The target, a 7-carboxy-7-deazaguanine synthase from Nitrososphaerota, has the sequence: MNVRIFEVFTSVEGEGTLCGTKTLFVRLAGCPFSCFYCDTAEALPADSGVEYTLHDAQVLIKESLQEHTYKVNFTGGDPLMQHKSVALLAEYVQRQGVHTYLESSCFDSKRFSHVLPYFDYIKIEFKTPDSEFVRSNDYGTMYESTMQCLTNSVRADKTTYIKVVVSRRTTPEYMQRLVQDIYDVAAPNEISGFVIQPTYGVEEPSLESLLRMYDVIHSRYADVRIIPQLHKYLGAP

The starting design, a minibinder of 75 residues, has the sequence: PETPEEGFERVRRALKSMTPEIRKFERSLEPEASAGFWQLLSAGATPEEVAELMRLSDPAEFRATLDRKRAEHAR

Structure prediction before any mutation:
């Protein structure tokens, strides 16, 4: 079994509530989306990166781990594009005694369920209809899958973080409906955090808009935070 | 073709149709069947169709019926 890996590197976690942790990033090739705010567009093609055998990928990861690495992030593109290999690699990482963290849009609930047993942390990005990340006729299918993945993550008692990327295009009306839908599936004590991530360098939201989004989410999830991509301010990859 | 708003509202209808009994049933399904069941709900399955599926005890009959109803709703 082979896997295409775009890059493997150690840096600081710059997003979400685990920001500041020493993290090995494993960036998988391939993504079904082309979000306007994506800053790793070179990894989106399925044929990007380098092809490894499973064994060689495991060796690469083991040789890239440093002392006191807190977690290994499987990211990309979207790791679910290569879900079978990702499951085996994540299991390997856990056997090395290191935490596994999944970063995904969760566009396919069956693929998500396949990898879920091998991840300690799940970051689920919800996209609003105004994100322009897919053709308009694909949004409902993606949203349905993301909601199923949230349900499955909570049912499996995983440490689950919810992230919404907010830009100038994002409206409080869509956020209110999204938050209600999430609340119907996951109680506040069943998730580990709700993060508003403002876009960086493109269609950045105003503070007023961010605080309105904060208030909408806070009505259901008091542990909501506005966390920018901190690594961009540190000059870190 | 479905607009983003239409897709958003379709999925919200499926969520609202999941009573505690239906949610318990959905959670008992293996992942592939669960995904198909969600898709049927979001396509607008009637309460009668859902009740029919929930009464089927044979996994092969359940899967065949689920696939048939999904195809009918996809037209």
């Amino acid at each position: 079994m082979n896997v295409r890996i775009f890059e493997v590197f150690t840096s600081v976690e710059g997003e979400g509530t685990l920001c500041g942790t020493k993290t090995l990033f494993v960036r998988l090739a391939g993504c079904p989306f082309s979000c306007f705010y994506c800053d790793t567009a070179e990894a989106l093609p399925a044929d990007s990166g380098v092809e490894y055998t499973l064994h060689d990928a495991q060796v690469l990861i083991k040789e890239s781990l440093q002392e006191h690495t807190y977690k290994v992030n499987f990211t990309g593109g979207d790791p679910l594009m290569q879900h079978k290999s990702v499951a085996l690699l994540a299991e390997y990482v856990q056997r090395q005694g290191v935490h596994t963290y999944l970063e995904s849009s969760c566009f396919d609930s069956k693929r998500f369920s396949h990898v879920l047993p091998y991840f300690d942390y799940i970051k689920i990005e919800f996209k609003t209809p105004d994100s322009e990340f897919v053709r308009s006729n694909d949004y409902g299918t993606m949203y349905e899958s993301t909601m199923q993945c949230l349900t499955n993550s909570v049912r499996a008692d995983k440490t689950t973080y919810i992230k919404v990327v907010v830009s100038r295009r994002t409206t409080p009306e869509y956020m209110q409906r999204l938050v209600q839908d999430i609340y119907d599936v996951a109680a506040p004590n069943e998730i580990s955090g709700f993060v508003i991530q403002p876009t960086y360098g493109v269609e950045e939201p105003s503070l007023e808009s961010l605080l309105r989004m904060y208030d909408v989410i806070h009505s259901r999830y008091a542990d909501v935070r506005i966390i920018p991509q901190l690594h961009k301010y540190l000059g870190a990859p | 073709p479905e607009t983003p708003e239409e897709g958003f509202e379709r999925v919200r209808r499926a969520l609202k149709s999941m009573t505690p009994e239906i949610r318990k049933f959905e959670r008992s399904l293996e992942p592939e069947a669960s995904a198909g069941f969600w898709q049927l709900l979001s396509a607008g399955a009637t309460p009668e169709e859902v009740a029919e599926l929930m009464r089927l005890s044979d996994p092969a009959e359940f899967r065949a019926t689920l696939d048939r109803k999904r195809a009918e709703h996809a037209r």

The site is mostly helical. Target residues P129, Y139, Y143 and M147 offer nonpolar surface, among polar and charged groups such as E144, Q148, R155, R177 and D181. The binder meets them mainly with helices 1 and 3. Residues numbered above 100 belong to the target, and all others named here to the binder. Every structure and binding effect described is a prediction, not a measurement.

The first variant, P4R, replaces a helix 1 proline that rests against P129, S136 and Y139. The predicted effect is positive, and this becomes the running best. Arginine keeps those neighbours, reaches E132 and hydrogen-bonds to the backbone of S131 and V134. This hold probably outweighs the loss of the salt bridge from E5 to R177.

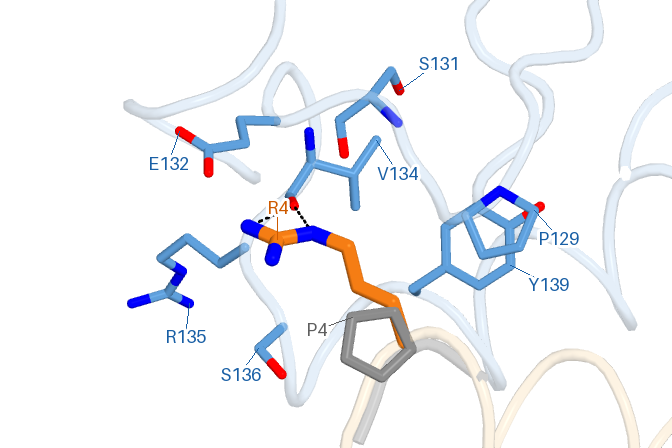
P4R beside target P129, S131, E132, V134 and S136, with the old side chain gray, the new one orange and target residues blue. Each close-up shows one of several predicted models, with close polar atoms joined by dashes; the text goes by what most predictions agree on, which may be fewer bonds.

V11R/A35E/W38L/E72R changes V11, which lies against Y143 and E144, and W38, which covers E144, M147 and Q148. A35 only grazes the target, and E72 has no lasting contact. The result is a large predicted loss, and the binder cannot be placed reliably. Arginine may be too long for the valine's space, though no swap is tested alone.

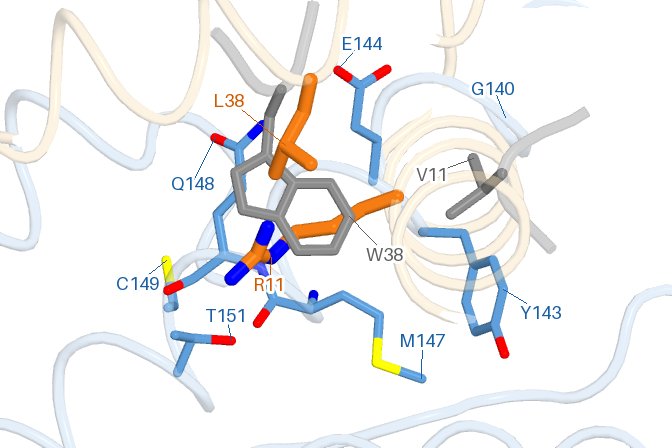
V11R and W38L on the earlier design's pose, near target Y143, E144, M147 and Q148.

In K24A/E26Y/S42T, the helix 2 lysine has no steady partner, E26 brushes T151, and S42 in helix 3 hydrogen-bonds to E144. A large predicted gain follows, and all three swaps are carried forward. Y26 lies against Q148 and T151 and hydrogen-bonds to Q148, while T42 keeps the bond to E144 and adds packing. A24 stays out of the interface. Tyrosine and threonine each combine a hydroxyl with extra carbon surface, which plausibly suits this polar helix face, but their contributions cannot be separated.

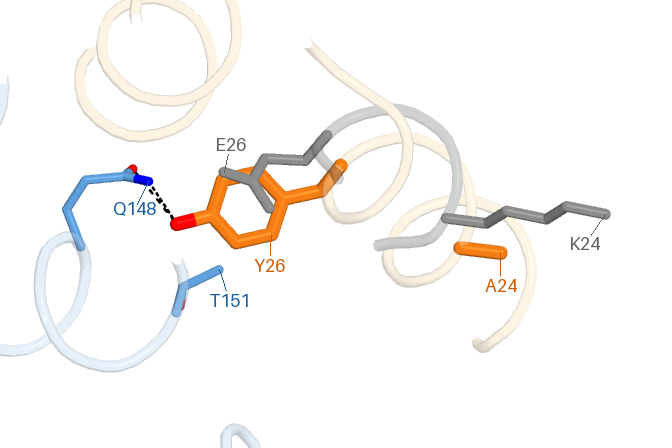
E26Y and K24A, with target Q148 and T151.

R4P/K16R/W38L/P47K removes the arginine that bonds to the backbone of V134 and the tryptophan spanning E144, M147 and Q148. Neither K16 nor P47 has a regular contact. By the model, this variant is more likely to bind, and it becomes the running best. R16 reaches Q180, and the salt bridge from E5 to R177 returns, although P4 and L38 touch less than their predecessors and K47 finds no partner. Helix 1 may sit better, but the contacts do not clearly explain the gain.

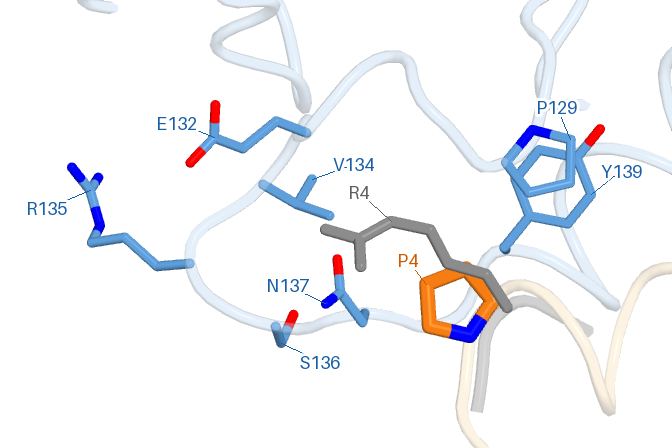
R4P, with target P129, E132, V134, S136 and Y139.

R23Y/L29W/L38H/T42K alters the residue salt-bridged to D184, a loop residue whose backbone bonds to R155, and the helix 3 pair touching E144. The predicted effect is strongly negative. No dependable complex emerges, so any reason is tentative: tyrosine cannot replace the charge of R23, and lysine may fit poorly where threonine sat.

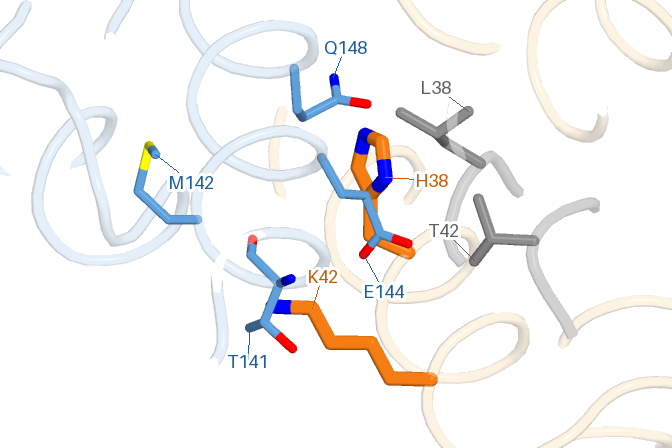
L38H and T42K on the earlier design's pose, near target T141, E144 and Q148.

G7R/F8R/S34K/T42A involves helices 1 and 3. G7 skims Y139 and G140, while F8 nestles among P129, Y139, Y143 and R177. S34 hydrogen-bonds to Q148 and N152, and T42 to E144. The model finds this variant far less likely to bind and gives it no trustworthy placement. Arginines crowding the aromatic patch could be responsible, as could the missing hydroxyls.

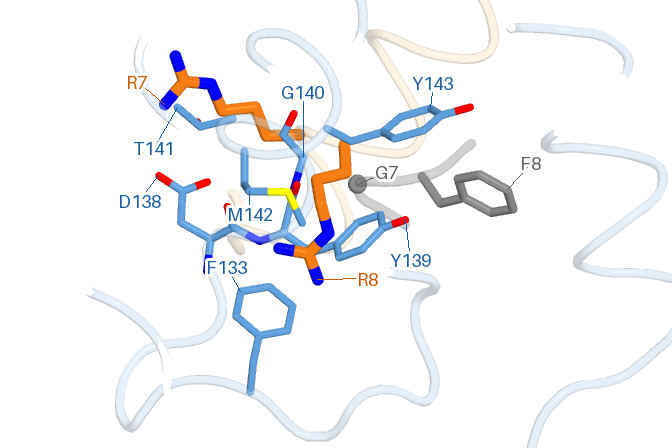
F8R and G7R on the earlier design's pose, near target Y139, G140 and Y143.

R12S/L29E/P31T/T42S replaces an arginine that pairs with D181 and bonds to the backbone of R177, along with residues contacting R155, N152 and E144, respectively. The predicted loss is large. S12 still hydrogen-bonds to D181 but offers no charge, E29 and S42 lose contact, and the salt bridges of E5 and R23 disappear. The reach and charge of R12 probably help seat helix 1, though the other swaps may share the blame.

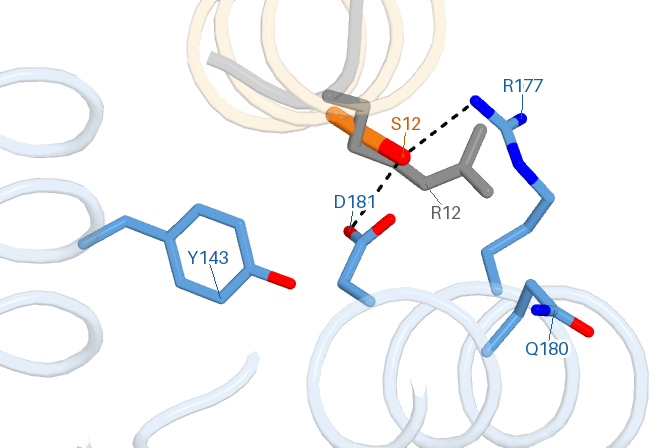
R12S, with target Y143, R177, Q180 and D181.

F8R/Q39E/L40F exchanges the ring lying against Y139 and Y143, a glutamine at the fringe of E144 and a leucine outside the interface. Binding is much less likely by the model, which settles on no clear arrangement. Since only F8 had substantial contacts, putting a charge in its place is the likeliest cause.

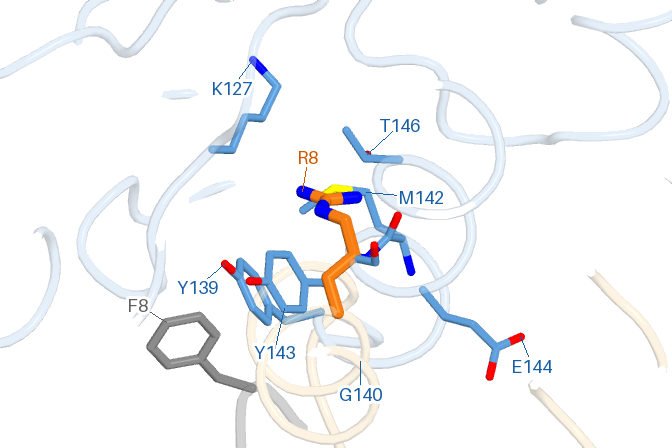
F8R on the earlier design's pose, near target Y139, G140 and Y143.

F8W/R12H/E30K changes the same ring and the residues salt-bridged to D181 and R155. The outcome is a predicted loss. W8 spreads to T128 and Y174 and hydrogen-bonds to Y143, so a larger aromatic appears to fit. H12, however, touches D181 without a salt bridge, and K30 hardly meets the like-charged R155. The missing ion pairs may cost more than the larger ring supplies.

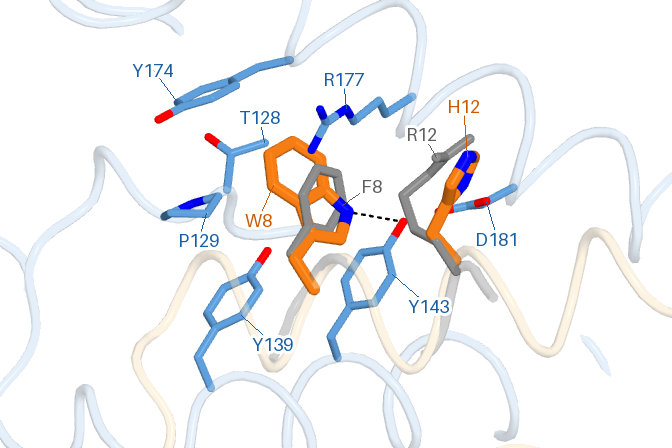
F8W and R12H, with target Y139, Y143, Y174, R177 and D181.

S34R is a single swap of the serine that hydrogen-bonds to Q148 and N152. It brings a large predicted loss. Arginine keeps a bond to N152 and leans on T151, but it sits close to the positive R155, and Y26 loses its hold on T151. Repulsion and crowding both seem to favor a small residue here.

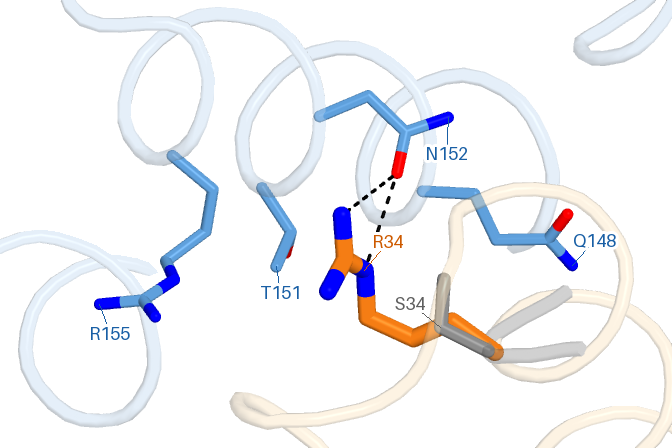
S34R, with target Q148, T151, N152 and R155.

F8R/V11R/R16A/A43H replaces the nonpolar pair touching Y143, the arginine beside Q180 and an alanine with no steady partner. The predicted effect is strongly negative, and the binder's position is left unresolved. As in earlier variants with arginine at 8 or 11, the expense of burying a long, charged side chain is a plausible reason.

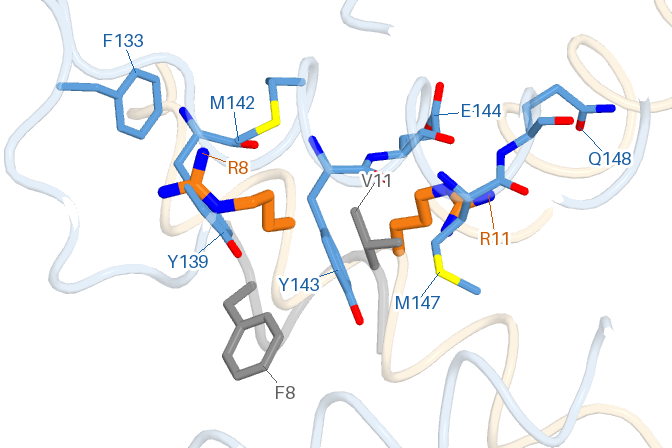
F8R and V11R on the earlier design's pose, near target Y139, Y143, E144 and M147.

Of the residues changed in R16K/I22Q/E49D/E72A, only R16 contacts the target, at Q180. The model makes this variant far less likely to bind. K16 just brushes D184, and the salt bridges of R23 and E30 are gone. The local change hardly explains so much; I22Q might disturb the binder's own packing.

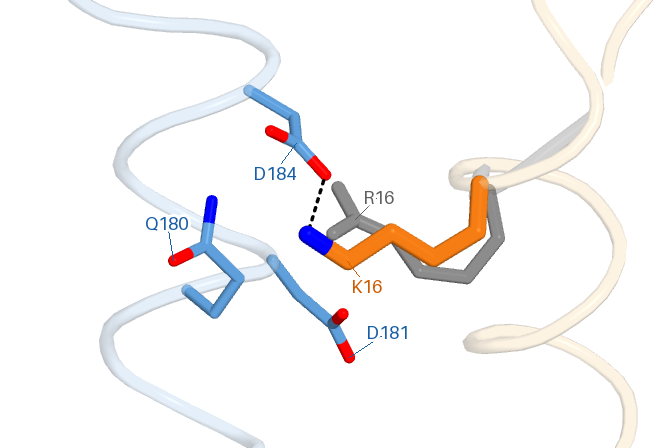
R16K, with target Q180, D181 and D184.

V11F/R16A/Q39E/H73L changes the valine set against G140, Y143 and E144, together with R16 at Q180, Q39 near E144 and the uninvolved H73. A large predicted loss results, with no reliable docking. Phenylalanine may be too bulky this close to the target helix, which would also fit the V11R variants, though position 11 never changes alone.

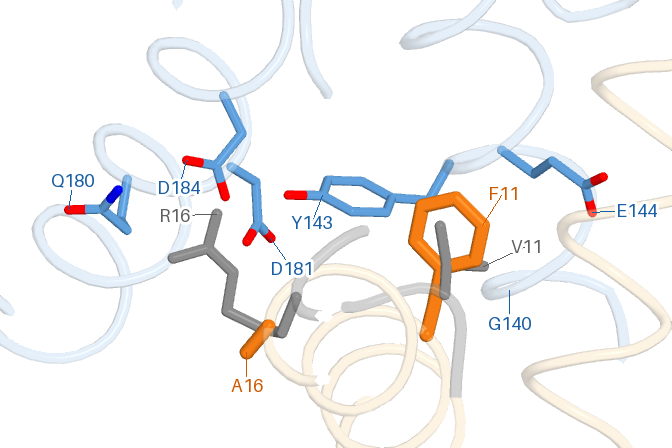
V11F and R16A, with target G140, Y143, E144 and Q180.

F8V/R27S/E30W replaces the ring on the tyrosine patch and the residues paired with E190 and R155. The predicted effect is strongly negative, and the complex is too uncertain to read. Valine probably cannot fill the ring's space, and neither of the other new side chains can form a salt bridge.

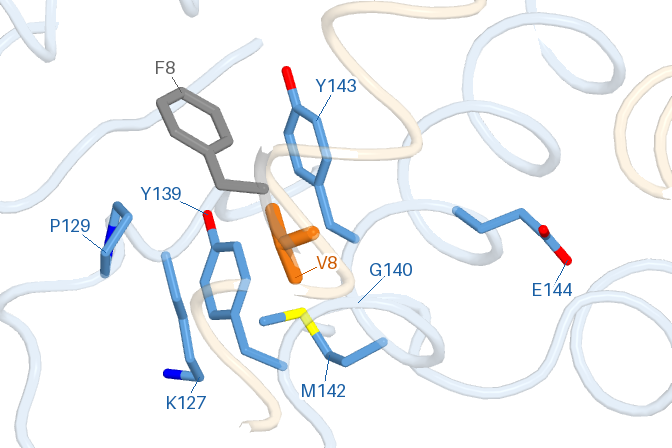
F8V on the earlier design's pose, near target P129, Y139 and Y143.

P4F/S34A/Q39E alters the proline resting on P129 and Y139, the serine bonded to Q148 and N152, and the glutamine bordering E144. By the model, binding is far less likely, and no convincing placement appears. Alanine lacks the serine's hydroxyl, suggesting that smallness alone is insufficient at 34. Bulk at 4 or a negative charge near E144 could also contribute.

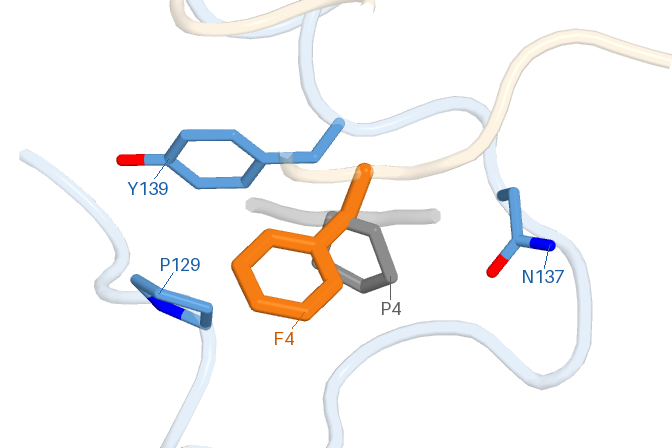
P4F, with target P129, N137 and Y139.

The best design overall is the fourth variant, a large predicted gain over the start. It carries K16R/K24A/E26Y/W38L/S42T/P47K, with proline restored at position 4, and its sequence is: PETPEEGFERVRRALRSMTPEIRAFYRSLEPEASAGFLQLLTAGATKEEVAELMRLSDPAEFRATLDRKRAEHAR

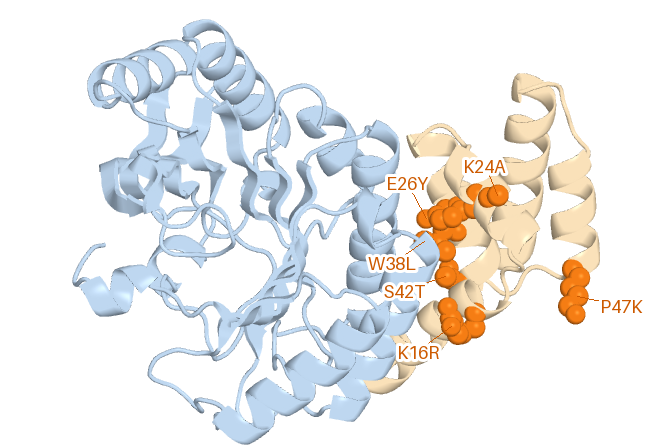
The final complex, with the target pale blue, the binder pale orange and side chains that differ from the start as orange spheres.

The predictions favor a nonpolar centre on helix 1, with an aromatic ring at 8 against Y139 and Y143, a compact residue at 11, and L15, never varied, on M147. Beside it they favor hydroxyl-bearing side chains: tyrosine at 26 for Q148 and T151, serine at 34 for Q148 and N152, and threonine at 42 for E144. Complementary charges complete the modelled interface, with E5 and E9 facing R177, R12 facing D181, R23 facing D184, R27 facing E190 and E30 facing R155. Position 4 accommodates proline or arginine, and 38 need not be tryptophan. The clearest thing to avoid is arginine at 34. On the less direct evidence of combined swaps, the predictions also disfavor a charged or small residue at 8, bulk at 11, and removal of the surrounding salt bridges.